Side-chain swaps in a minibinder against Lipoprotein

The target is Lipoprotein, with the sequence: MTVAFISGRTRRAGFALAAASAGLLVLSACDKPTPLATVTVGTNSVNAEASCRGENGKALADDKLTGCLSGVKDAKSIDYAPGSTLRLGVDPDVVEDGHKWIALLDGSPITEASAQTYRSFPGADVFSTGGQGAAPKEKKVSIVQVNKDSKPVSVWSFTLKRTS

The starting minibinder is: GPKLSAEELYEEVRRLDVRSDSELEAFKRRFKALAKQIAENPDFDPEMRRKGKNYANAVEFVRKPEGGRRFLALFQRDLEAYRRRQQ

In silico complex, binder last:
Amino acid sequence: MTVAFISGRTRRAGFALAAASAGLLVLSACDKPTPLATVTVGTNSVNAEASCRGENGKALADDKLTGCLSGVKDAKSIDYAPGSTLRLGVDPDVVEDGHKWIALLDGSPITEASAQTYRSFPGADVFSTGGQGAAPKEKKVSIVQVNKDSKPVSVWSFTLKRTS
Amino acid sequence: GPKLSAEELYEEVRRLDVRSDSELEAFKRRFKALAKQIAENPDFDPEMRRKGKNYANAVEFVRKPEGGRRFLALFQRDLEAYRRRQQ
Repeated sequence: MTVAFISGRTRRAGFALAAASAGLLVLSACDKPTPLATVTVGTNSVNAEASCRGENGKALADDKLTGCLSGVKDAKSIDYAPGSTLRLGVDPDVVEDGHKWIALLDGSPITEASAQTYRSFPGADVFSTGGQGAAPKEKKVSIVQVNKDSKPVSVWSFTLKRTS
Repeated sequence: GPKLSAEELYEEVRRLDVRSDSELEAFKRRFKALAKQIAENPDFDPEMRRKGKNYANAVEFVRKPEGGRRFLALFQRDLEAYRRRQQ
């Protein structure tokens, strides 16, 4: 009897923590944690949930995607010394069911569509202009999840802040 | 469109370029077509065919000529490295 097993494990009304714990577990188990993306530069990392997601997992319309890519108020930032290795990662859920991701730097792809959970861009100087004029002080990293039809479904956004 | 041989695909990808905003849509269409032909050509191994499909999918997100040239350079390096391994 399953009731007997529960009684054997939690034996006393004085263990209201067991009932509260069971309630907490039920509430916690109701929603799966939202998948994270991570940006790592040197020893520093930031992670975030998607800032844009399609309704019920459906593809983002083109105008919504454009808005998602052009600005996110609360995008986490990470310092980037020019020439540093840029490391990008996604939780395994991002690449399930034929999904892939594409990384964009200032709206330009720097990856093919990837089913890997981790990509490294060693020796990249994302702020180098090689010439005249002021180099930008910030650049946006976007990670775009695409479905098996290559339509965008979620966007994670981060800001790289140049240290010099 | 016309089915290209592997040798023609190497040359056509090498010749791609995009210099201005007005060229961007034509560049994306041509890039995608060539990458898809690589993905569908049995003369390429399965890994390179998968890369062709994945490049064709990602070129849709190119929005500026500078980004297009950088993305093209990535594809050209992968394709050239593949070609060298086949020699």

Every structure here is a computed model, and every effect on binding comes from a calculated interface score rather than an experiment.

1. Problem: The starting design is the first reference. Its N54, in helix 3, hydrogen-bonds to target K100 and the backbone of A113, and rests against E112 and A113. What does N54M do? Solution: The swap is predicted to diminish binding greatly, so N54 stays. The mutant cannot be placed reliably on the target, perhaps because methionine lacks the amide that lets asparagine make side-chain hydrogen bonds.

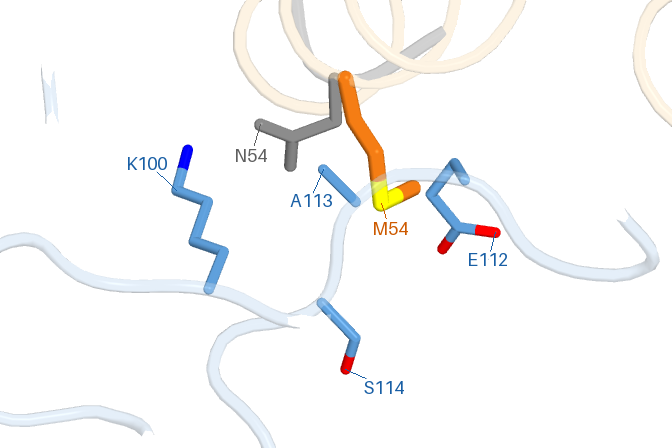
N54M is laid onto the reference pose, with the old side chain gray, the new one orange, and target K100, E112, A113 and S114 blue. In every panel, a dashed line is a polar contact in that particular model; a bond that most other predictions lack is treated as absent in the text.

2. Problem: Binder R50, in helix 3, makes no lasting contact with the target. How does the charge reversal R50E fare? Solution: Predicted affinity is much higher, and this mutant becomes the reference. E50 forms a salt bridge with target K100. Binder K53 also comes near that lysine, but the new attraction probably outweighs the repulsion between their positive charges.

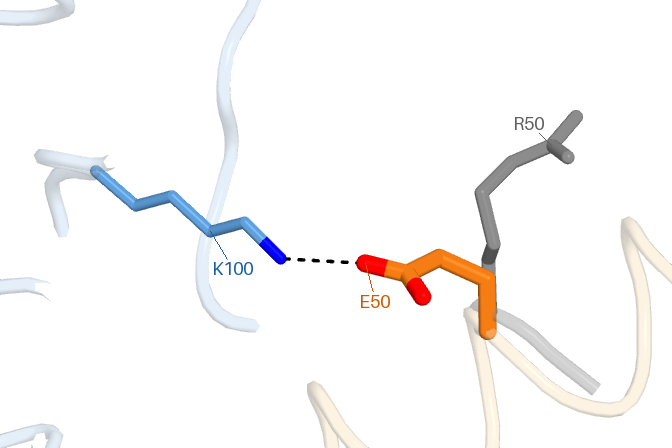
R50E is shown with target K100.

3. Problem: Binder R63, in the loop after helix 3, only grazes target L65 and G107. What follows from R63I? Solution: The mutant is a poorer predicted binder and is set aside. I63 keeps just a faint contact with G107. Contacts this marginal do not explain the drop.

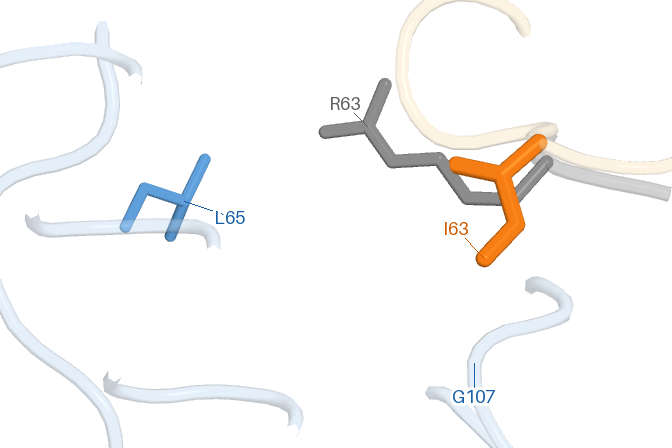
R63I is shown with target L65 and G107.

4. Problem: V62, in the same binder loop, lies against target P109. What happens with the slightly larger side chain of V62I? Solution: This mutant is inferior by the score, so valine remains. I62 still meets P109, and the contacts show no clear cause, though the extra carbon may fit less comfortably.

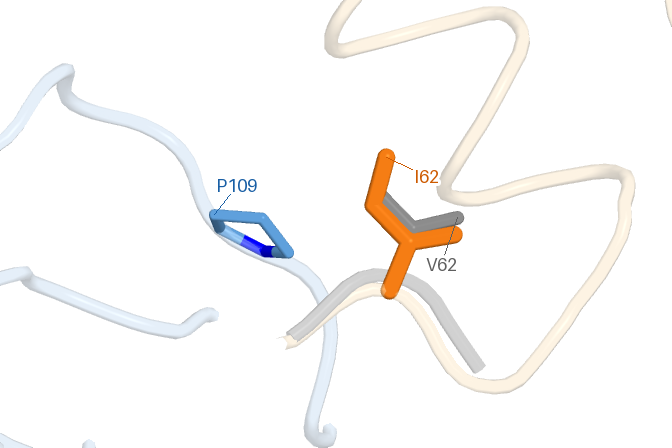
V62I appears beside target P109.

5. Problem: Binder F61, in helix 3, sits against target L65, I102, P109, V144, V146 and P152. What is the effect of F61V? Solution: The swap is expected to reduce affinity sharply and is not kept. V61 reaches target I102, L104 and V144. Elsewhere, binder R63 gains a salt bridge to target D62 and contact with L65, while binder N54 loses its packing against target K100. Valine is probably too short to cover this hydrophobic patch, and its branching close to the backbone suits a helix poorly.

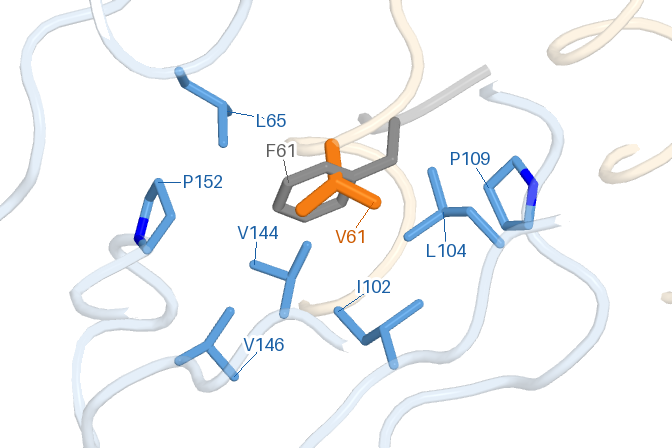
F61V is shown among target L65, I102, L104, P109, V144, V146 and P152.

6. Problem: Binder Q76, in helix 4, has no consistent partner on the target. Does Q76R change anything? Solution: Predicted affinity is about the same, and the reference stands. R76 finds no steady partner either, which likely explains why the added charge matters little.

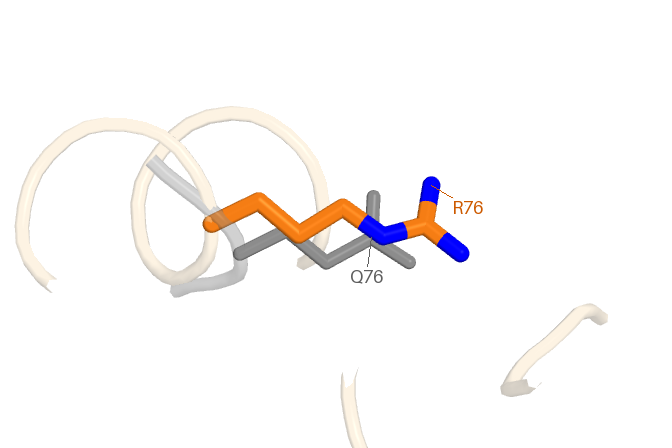
Q76R is shown with no target residue near enough to draw.

7. Problem: Binder F71, also in helix 4, leans on target P109. How does F71T compare? Solution: The mutant is level with the reference by the score and is not carried forward. T71 only brushes P109. Binder N57 gains contact with target A113 and binder R70 with target I110, while binder F61 leaves P109 and binder K53 moves away from target K100. These shifts may offset one another, or the ring may simply contribute little.

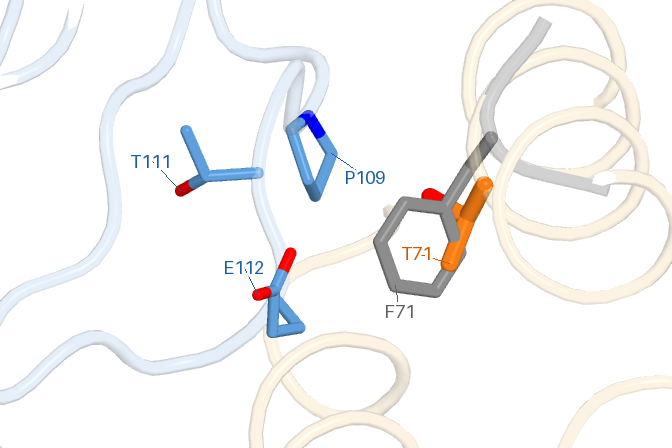
F71T is shown with target P109, T111 and E112.

8. Problem: Binder R63 still lies at the edge of target L65 and G107. What does an aromatic ring do here, in R63Y? Solution: Predicted affinity is lower, so arginine is retained. Y63 settles against target L69, while binder F61 loses contact with target P109. That trade may be unfavorable, although it would not account for the similar result with isoleucine.

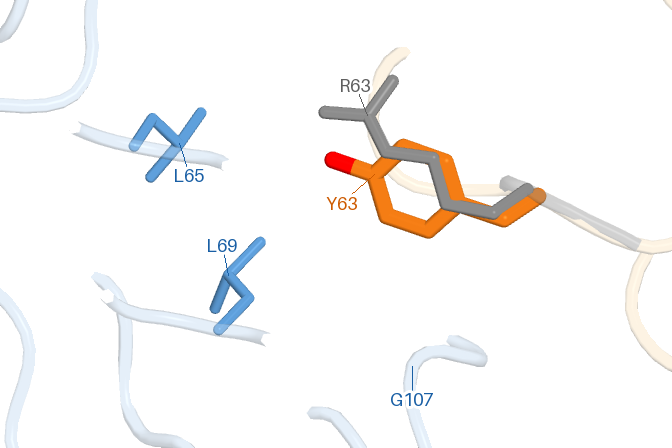
R63Y appears with target L65, L69 and G107.

9. Problem: Binder A58, in helix 3, nestles against target I102 and E112. What comes of A58D? Solution: The mutant is a far poorer predicted binder and is dropped. Modelling yields no trustworthy placement for it. Aspartate probably crowds a tight spot and puts a negative charge beside hydrophobic I102 and acidic E112.

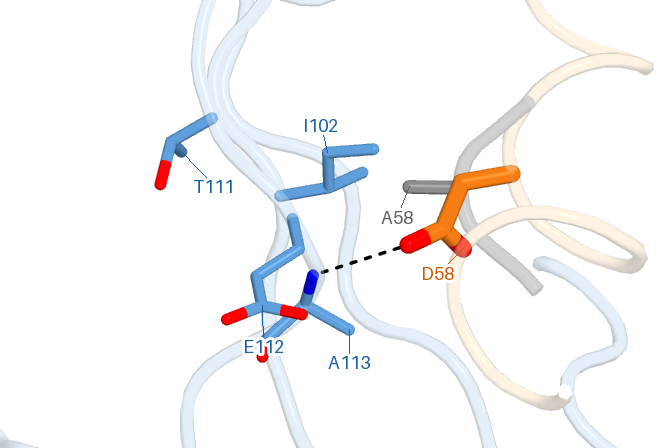
A58D is shown with target I102, T111, E112 and A113.

10. Problem: The ring of binder F61 spans target L65, I102, P109, V144, V146 and P152. How does F61L fare? Solution: The swap is expected to enhance affinity, and it joins R50E in the reference. L61 touches a smaller area, at target I102 and V144, so the extent of contact does not explain the gain. Leucine may fit the patch more easily than a rigid ring, while reaching farther than valine and suiting the helix better.

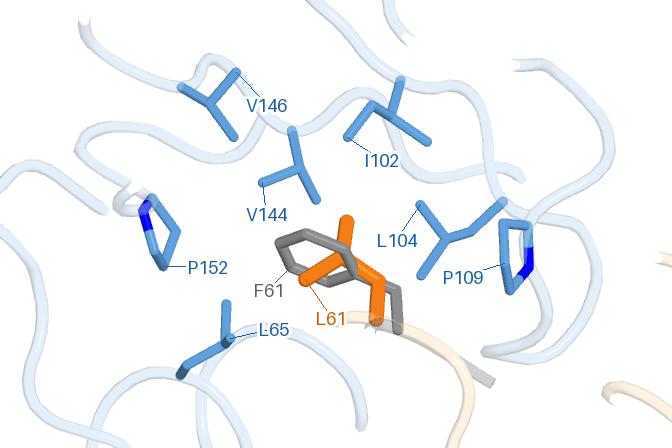
F61L is shown among target L65, I102, L104, P109, V144, V146 and P152.

11. Problem: Binder A58 faces target I102 and the negatively charged E112. What does a positive side chain do, in A58K? Solution: Predicted affinity is far lower, and alanine stays. No dependable bound arrangement emerges. Since both charges do badly here, the likely reason is that the site has little room and tolerates buried charge poorly.

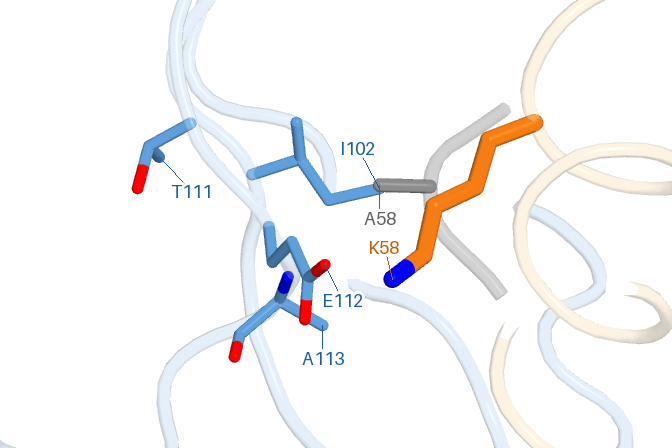
A58K is shown with target I102, T111, E112 and A113.

12. Problem: Binder N57, in helix 3, touches target S150 and hydrogen-bonds to it. What results from N57I? Solution: This swap is predicted to boost binding strongly, and the mutant becomes the reference. I57 lies against target A113 and S150, and binder R63 gains a salt bridge with target D62. Nonpolar packing appears to be worth more here than the lost hydrogen bond, which may have had to compete with water.

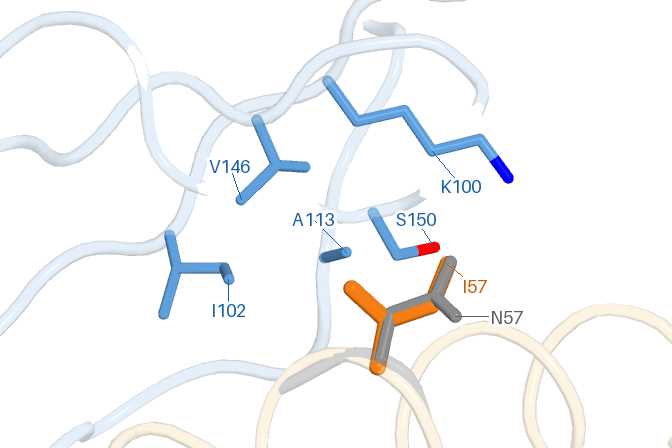
N57I is shown with target K100, I102, A113, V146 and S150.

13. Problem: Binder R63 now has a salt bridge to target D62 and a hydrogen bond to T66. What does R63N do? Solution: Predicted binding is essentially unchanged, and the reference keeps arginine. N63 gives up those interactions and only skims target G107 and S108. This suggests that the arginine's polar contacts add little overall.

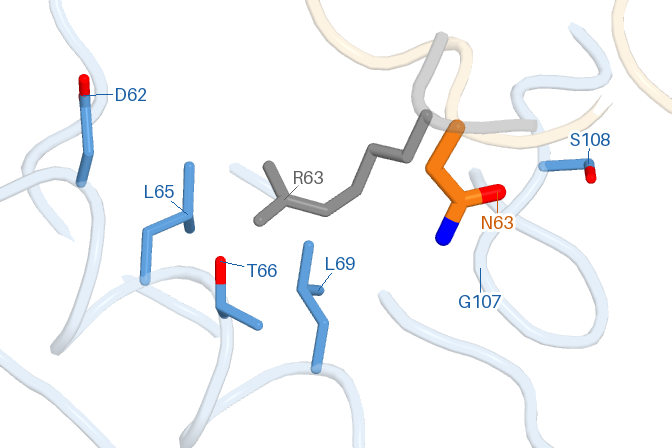
R63N appears with target D62, L65, T66, L69, G107 and S108.

14. Problem: Binder N54 sits against target E112 and A113, with hydrogen bonds to K100 and the A113 backbone. How does N54V compare? Solution: By the score the mutant is far inferior, and it is discarded. Its position on the target is uncertain. Short valine fares as badly as long methionine, which points to the missing amide as the probable cause.

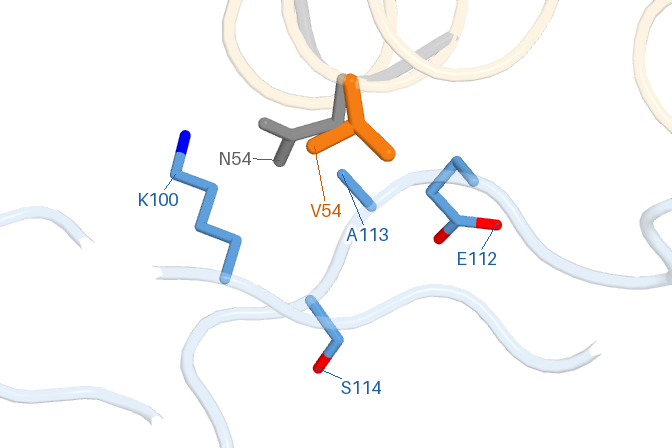
N54V is laid onto the reference pose beside target K100, E112, A113 and S114.

15. Problem: Binder Y55, in helix 3, rests on target E112. What is the effect of the larger ring in Y55W? Solution: The mutant is a comparable predicted binder, so tyrosine remains. W55 covers target T111 as well as E112, and binder R77 gains a salt bridge with target D125. Binder K53 moves away from target K100, and binder L61 loses a contact it has with target L104 in the reference. Gains and losses may roughly cancel.

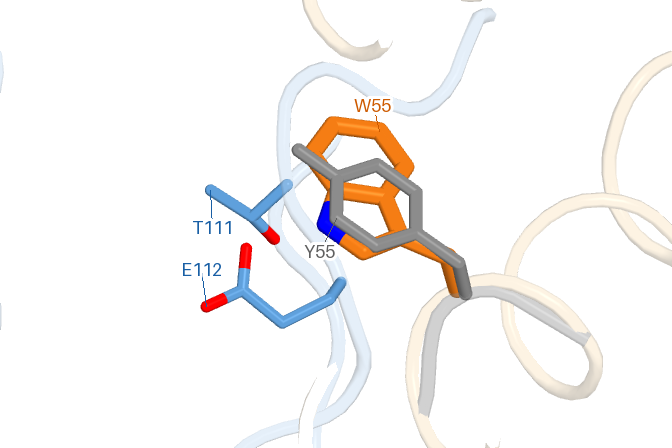
Y55W is shown with target T111 and E112.

16. Problem: With L61 and I57 in the reference, binder R63 pairs with target D62 and hydrogen-bonds to T66. How does R63Y fare in this setting? Solution: Affinity is expected to stay about the same, and the swap is not adopted. Y63 makes only glancing contact with target L65, L69 and G107. The same swap is inferior by the score in mutant 8, so its effect seems to depend on the surrounding binder residues.

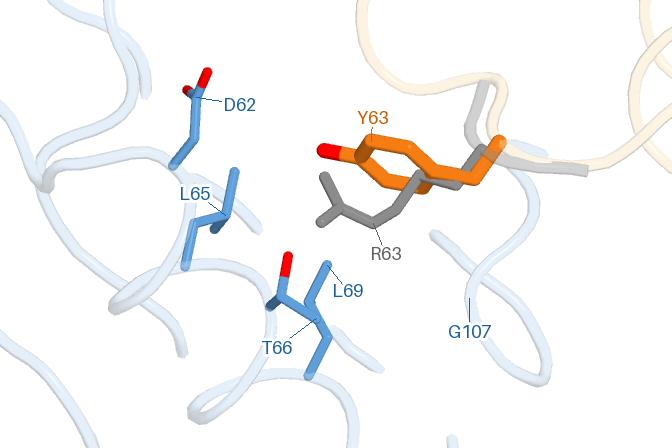
R63Y is shown with target D62, L65, T66, L69 and G107.

The best design overall is mutant 12, which carries R50E, F61L and N57I and is a far better predicted binder than the start. Its sequence is: GPKLSAEELYEEVRRLDVRSDSELEAFKRRFKALAKQIAENPDFDPEMREKGKNYAIAVELVRKPEGGRRFLALFQRDLEAYRRRQQ

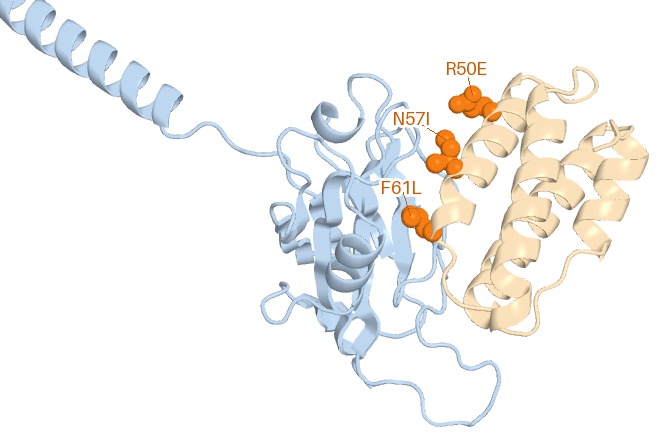
The whole final complex is shown with the target pale blue, the binder pale orange, and the side chains that differ from the start as orange spheres.

The predictions favor an interface carried by binder helix 3, and the final complex is modelled with confidence. Its polar part calls for an acidic side chain at position 50 to pair with target K100, and for asparagine at 54 to hydrogen-bond with K100 and the A113 backbone. Farther along the helix, the preference turns nonpolar: isoleucine at 57 against target A113 and S150, a small alanine at 58 against I102 and E112, and leucine at 61 on the patch formed by I102, L104, P109 and V144.

In the binder loop, valine is favored over isoleucine at 62, beside target P109. Nothing tried at 63 improves on arginine, although asparagine and tyrosine match it once I57 and L61 are present. Binder positions 55, 71 and 76 each tolerate the swap tried there. Above all, the predictions argue against a nonpolar replacement at binder position 54, a larger charged residue at 58, and a side chain as short as valine at 61.